# Shaping a minibinder for translation initiation factor IF-3

Our target is translation initiation factor IF-3 from Tropheryma whipplei.

Target sequence: MGESITAPEVRLINSDGGPLGVVSRSVALRLAGEVGLDLVEVSPFSKPPVVKIMDYGKFRYEASQKAKEARRRQSGVSVKEVRFRLKICDNDYDVKLRKAISFLQAGDKVKVMILFRGREQSRPELGVKLLKKFADDISEFGSADSLSRTDGRGMAIMVSPIKSKTIVREKSSHAQKGDKQP

Starting binder: SPEDVLEDILAELQEPEPDLKRSLMKLIEYGNKQADPKINKKLDKVKRKLRRAKTKEQLQEVHGDFVEVQDEMGHFSENLIMVIIALAKQLSQ

The predicted pose of the binder on its target:
Amino acid sequence: MGESITAPEVRLINSDGGPLGVVSRSVALRLAGEVGLDLVEVSPFSKPPVVKIMDYGKFRYEASQKAKEARRRQSGVSVKEVRFRLKICDNDYDVKLRKAISFLQAGDKVKVMILFRGREQSRPELGVKLLKKFADDISEFGSADSLSRTDGRGMAIMVSPIKSKTIVREKSSHAQKGDKQP
Amino acid sequence: SPEDVLEDILAELQEPEPDLKRSLMKLIEYGNKQADPKINKKLDKVKRKLRRAKTKEQLQEVHGDFVEVQDEMGHFSENLIMVIIALAKQLSQ
Repeated sequence: MGESITAPEVRLINSDGGPLGVVSRSVALRLAGEVGLDLVEVSPFSKPPVVKIMDYGKFRYEASQKAKEARRRQSGVSVKEVRFRLKICDNDYDVKLRKAISFLQAGDKVKVMILFRGREQSRPELGVKLLKKFADDISEFGSADSLSRTDGRGMAIMVSPIKSKTIVREKSSHAQKGDKQP
Repeated sequence: SPEDVLEDILAELQEPEPDLKRSLMKLIEYGNKQADPKINKKLDKVKRKLRRAKTKEQLQEVHGDFVEVQDEMGHFSENLIMVIIALAKQLSQ
């Protein structure tokens, strides 16, 4: 890191984030050494390169931890599919609705798809009505986004879980909230 | 929150094959929200350059241009530095 910087001059940022202007490489190394920190190249593509005085080991660790926390906050662990035919009977509809609710309660996103067959493709309004009904029926458990068409053969909505699942897991002292697996 | 935006970009950069042009655009837009109108004109110029960029070398140039404009603001927060370095590493591969 510090010794690999080859430019004769660098734009130096102090450990507190304040700019120190353009200095020679040797001055930058001396200043970092005086405080027992590293000289880290922030932007090699600037002319002169931009470098910062920092504890690189601590910095790498904290960056990794913040990225992990951000991924967990975004959640959306996986996307499950629930597929319908336009002429679905009430019993099959209820089965698929319960399955979608189960996925949402587990923290998964659900892609709800209607697959058209034959002449059904000429009547997309029937699919819109069915997806709207489904979105209303699961509204307690998930928030549906806008409808999208799947390349001429169907249409879909994406349903994101609402936060009912987190109530059950907030008492665990050693687990991070909403831990997910790829 | 502004810190959430930067942390989100950082997480996206840890994914396999991140979209570097999209990440740079989000970073520049973050800068737009933090800057005064004079600095925002310079960031708009960088944003237009990014829209035309097609090569990794052009993305590297946009990265450097953004950092130079950000330096004029006189402040580099820890999360901002993390995102800048993460982008630089991806662009150097």

Every structure and outcome here is computed, so stronger and weaker describe predictions rather than measured affinities.

## Round 1: S1G, V67P, F76L

We begin with S1G, V67P and F76L, and predicted binding is far weaker. In the starting design, our baseline, V67 rests against target S43 and V50, F76 meets target I13, and S1 has no regular partner. The mutant cannot be placed reliably. Proline may disrupt the binder's helix 4, but we cannot separate the three mutations.

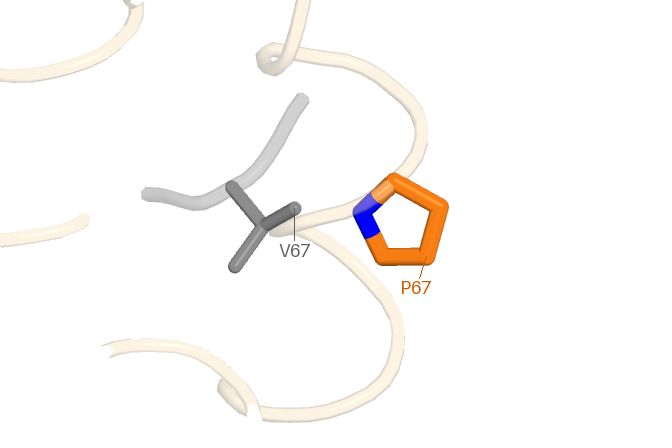
V67P, with the old binder overlaid on the new pose, the old side chain gray and the new one orange; target residues, otherwise blue, are too distant to draw. In every panel, a dashed line is a polar contact in that particular model; the text counts only contacts that most of the models share.

## Round 2: D8F, A88S

D8F and A88S leave predicted binding essentially unchanged. Binder D8 gives up its salt bridge to target R73, and the phenylalanine only grazes target Q74. Position 88 skims target V42, P44 and F45 as either alanine or serine. We keep the baseline.

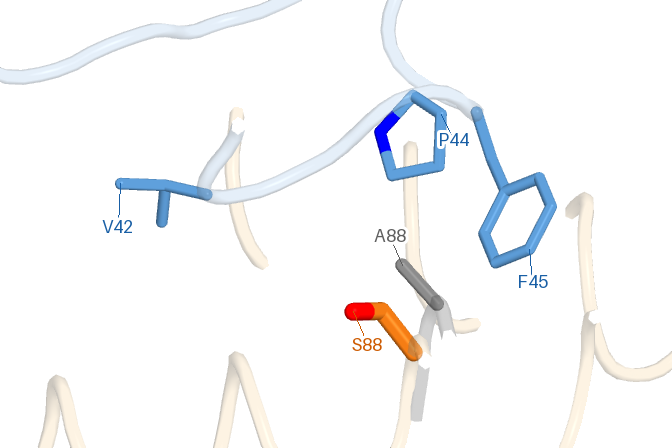
A88S beside target V42, P44 and F45.

## Round 3: L10I, F76I

With L10I and F76I, we get neither a predicted gain nor a loss. Binder position 10 keeps target A67 but lets go of A63. Position 76 trades packing against target I13 for a backbone hydrogen bond to target G17. These exchanges may cancel, and neither mutation stays.

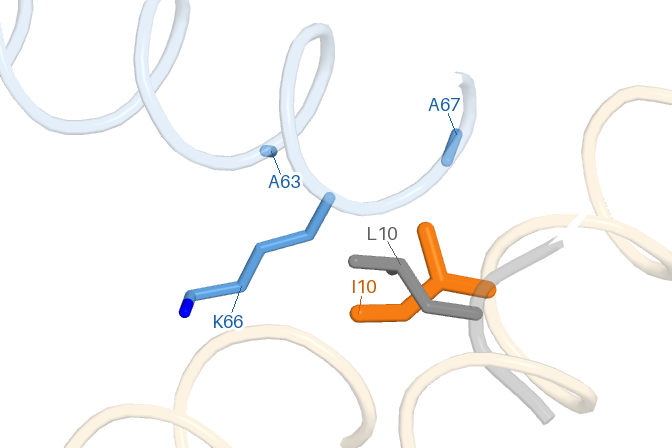
L10I with target A63, K66 and A67.

## Round 4: D4T, V67E

Next come D4T and V67E, a large predicted loss with no trustworthy bound structure. Threonine cannot reproduce binder D4's salt bridge to target R73, and glutamate brings a charge where valine met target S43 and V50. Burying an unpaired charge is costly, so either mutation could be responsible.

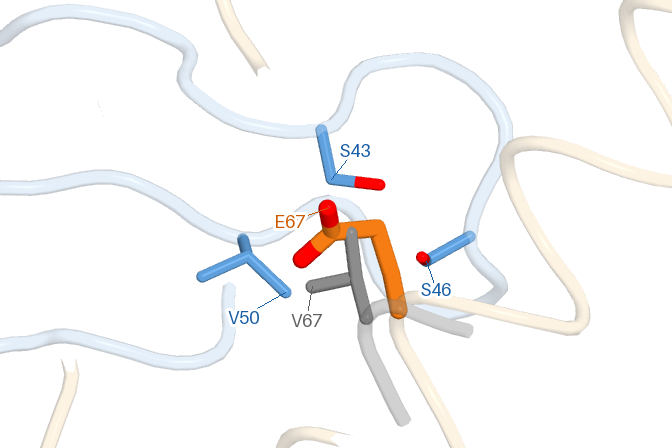
V67E near target S43, S46 and V50.

## Round 5: A11Q, V67L, I81P

The design carrying A11Q, V67L and I81P is predicted to bind far more weakly. Its placement is uncertain, so we reason from the baseline. There, little A11 fits against target A67 and A70, and I81 against target V42, K52 and F59. Glutamine may crowd the first site and proline may distort helix 5, leaving leucine's effect at 67 unresolved.

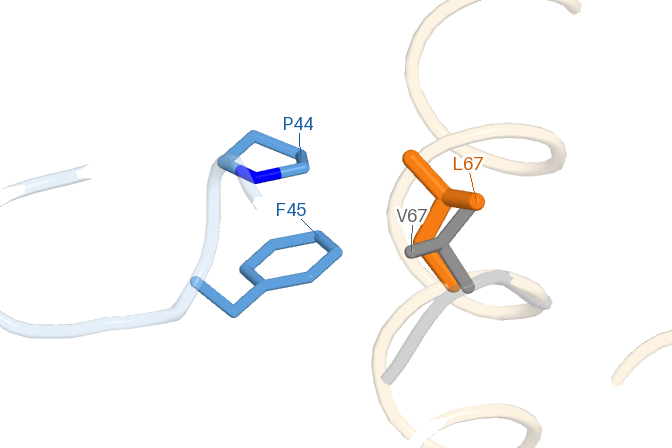
V67L near target P44 and F45, with the old binder overlaid on the new pose.

## Round 6: L10V, A11W, V67Q

Now take L10V, A11W and V67Q: we expect a much weaker binder, again without a dependable structure. Binder L10 and A11 ordinarily cover target A63, A67 and A70, where tryptophan may be too bulky. Notice that every large predicted loss so far replaces binder V67, though never alone.

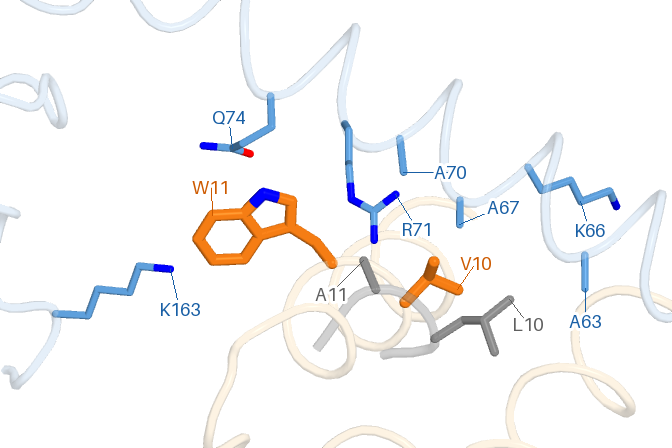
A11W and L10V with target A63, K66, A67, A70, R71, Q74 and K163.

## Round 7: D8F, K38E, D71L

With D8F, K38E and D71L, the design is predicted to bind more tightly, and it becomes the baseline. Binder F8 exchanges a salt bridge to target R73 for packing along A70, R73 and Q74. L71 likewise loses a salt bridge to target R11, but still lies against it and adds target I13. Position 38 has no lasting target contact either way.

Arginine has a hydrocarbon stretch beneath its charge, which may suit these nonpolar replacements. Since D8F brought no predicted gain alongside A88S, D71L is a tempting explanation, but it is not isolated.

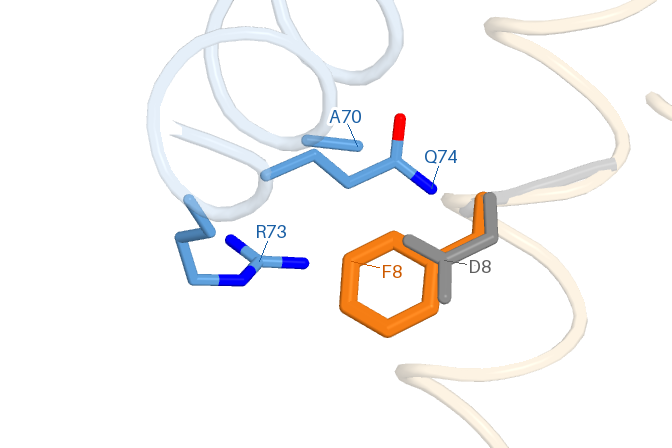
D8F with target A70, R73 and Q74, with the old binder overlaid on the new pose.

## Round 8: E7V, E12D, A88S

E7V, E12D and A88S bring a slight predicted gain, and all three carry forward. Binder position 7 swaps its salt bridge to target R73 for nonpolar contact with A70. Previously unengaged, position 12 now hydrogen-bonds to target Q74, while position 88 eases away from target P44. Binder E15 also pairs with target R71, so the credit may be shared.

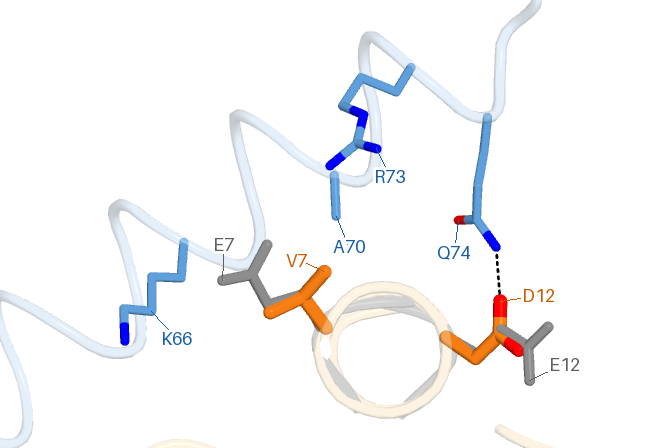
E7V and E12D beside target K66, A70, R73 and Q74.

## Round 9: F8T, Q14W, K89H

Predicted binding holds level with F8T, Q14W and K89H, so the baseline stands. Threonine surrenders binder F8's packing and merely brushes target Q74. Tryptophan extends position 14's reach from target A67 to A63 and S64 as well, perhaps compensating. Position 89 stays at the fringe of target Y56.

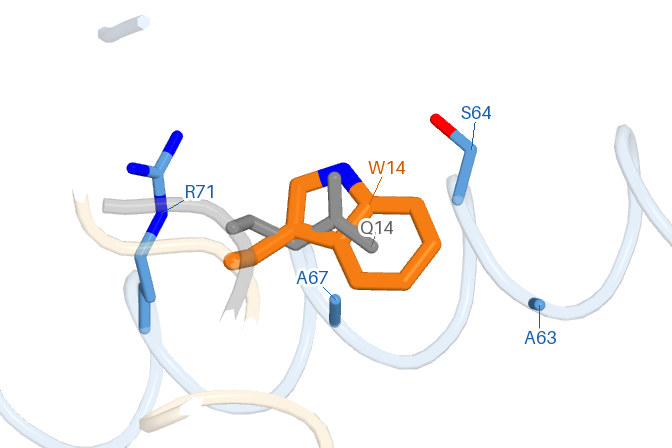
Q14W with target A63, S64, A67 and R71.

## Round 10: E15K, H63Q, I85K

E15K, H63Q and I85K make little predicted difference and are set aside. Binder position 15 loses its salt bridge to target R71, and position 63 loses its hydrogen bond to target S43 and most of its packing. K85 leaves target V42 but keeps F59 and hydrogen-bonds to the backbone of target E41. Apparently this site can accommodate a polar tip.

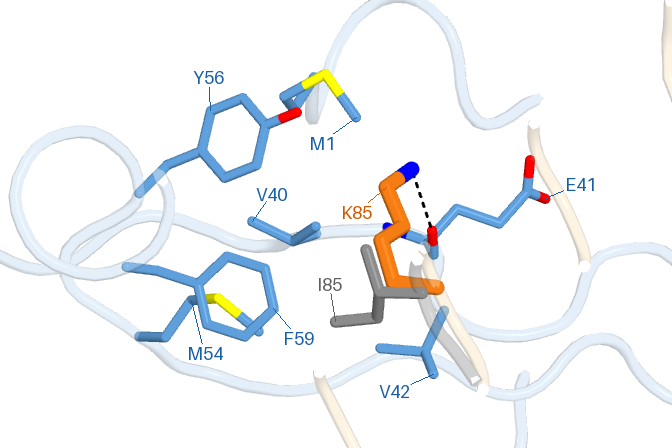
I85K among target M1, V40, E41, V42, M54, Y56 and F59.

## Round 11: H63V, K89Y

After H63V and K89Y, expected binding is about the same. Binder V63 retains target F45 but loses histidine's packing and hydrogen bond with target S43. Position 89 loses its faint touch on target Y56. New contacts from binder I81 and S88 to target V42 may make up the difference. The baseline remains.

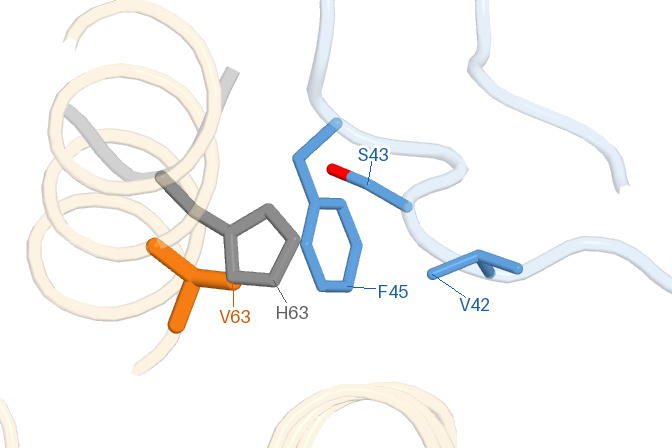
H63V beside target V42, S43 and F45.

## Round 12: I85V, S88Y, L91W

Combining I85V, S88Y and L91W gives a predicted loss. Binder position 85 still meets target V42 and F59, and 91 still meets target F45. Where serine only skimmed, Y88 presses against target E41, V42, P44 and F45 and hydrogen-bonds to E41's backbone. These contacts do not explain the result, and we discard all three mutations.

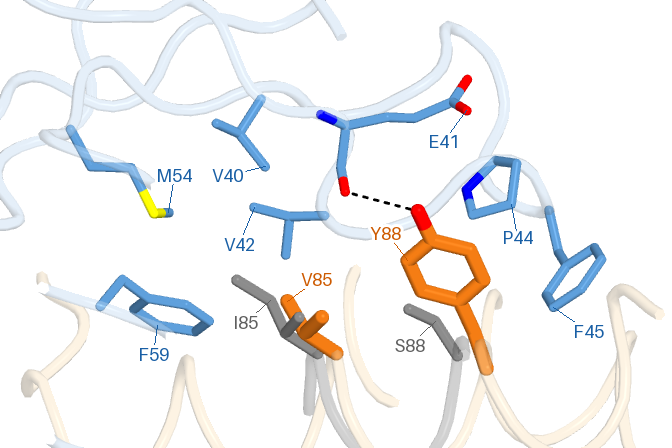
S88Y and I85V with target V40, E41, V42, P44, F45, M54 and F59.

## Round 13: V7Q, E15W, V67Y

The V7Q, E15W and V67Y design is expected to be a weaker binder than the baseline. Q7 replaces packing against target A70 with a hydrogen bond to R73, and W15 lies against target R71 without the former salt bridge. Y67 keeps target S43 and V50 and adds V42. Meanwhile, binder F8, L10 and A11 all shed contacts, suggesting that helix 1 sits less well.

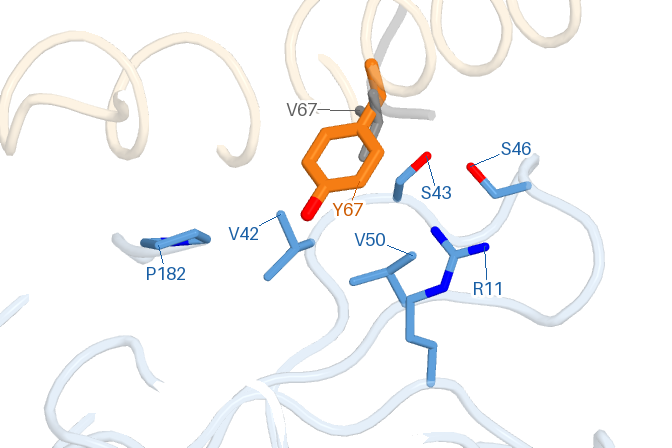
V67Y with target R11, V42, S43, S46, V50 and P182.

## Round 14: H63Y, I84L, K89I

With H63Y, I84L and K89I, predicted binding is weaker, and we keep the baseline. Binder Y63 stays against target S43 and F45, but its hydrogen bond moves from S43 to V42's backbone. L84 still meets target V42, and I89 still grazes target Y56. Contacts lost by binder F8, Q14 and G64 may matter, though the cause is unclear.

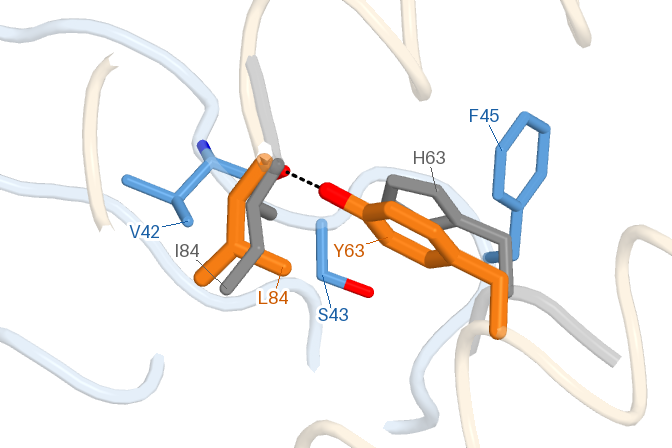
H63Y and I84L near target V42, S43 and F45.

## Round 15: Q14M, I85H

Q14M and I85H yield a design predicted to bind slightly more tightly, and we keep both. Where glutamine met only target A67, methionine also covers A63 and S64, small residues that plausibly suit a flexible nonpolar chain. Binder H85 preserves isoleucine's packing against target V42 and F59, adding packing and a hydrogen bond with target Y56. Binder L10, A11 and G64 lose contacts, which may limit the benefit.

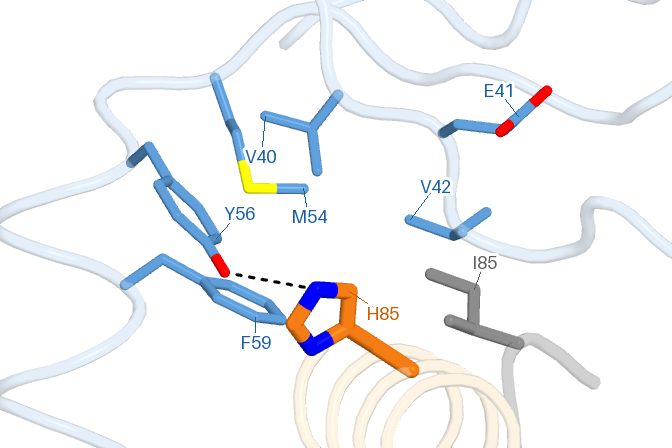
I85H among target V40, E41, V42, M54, Y56 and F59.

## What this target wants

Our best design comes from round 15 and is predicted to bind far more tightly than the start, with a confidently modelled interface. It carries E7V, D8F, E12D, Q14M, K38E, D71L, I85H and A88S.

Final binder: SPEDVLVFILADLMEPEPDLKRSLMKLIEYGNKQADPEINKKLDKVKRKLRRAKTKEQLQEVHGDFVEVQLEMGHFSENLIMVIHALSKQLSQ

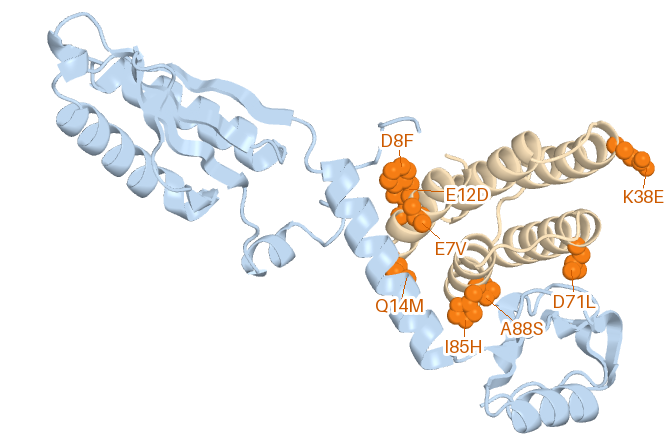
The final complex, with the target pale blue, the binder pale orange and side chains changed from the start as orange spheres.

Along binder helix 1, the predictions favor nonpolar side chains facing target A63, A67 and A70: V7, F8, L10, a small A11 and M14. At either end, acidic binder D4 and E15 pair with target R73 and R71.

In and just after helix 4, they favor valine at 67 against target S43, leucine at 71 against target R11, and the retained F76 against target I13. Binder position 63 appears to tolerate glutamine or valine. In helix 5, nonpolar I81 and M82 cover target F59, while H85 and a small S88 combine packing with hydrogen bonds.

The predictions discourage prolines within these helices, replacement of binder V67, and bulky residues at 11 or 88. Each warning comes from combined mutations, so treat it as an inference, and remember that extra contacts alone do not ensure stronger predicted binding.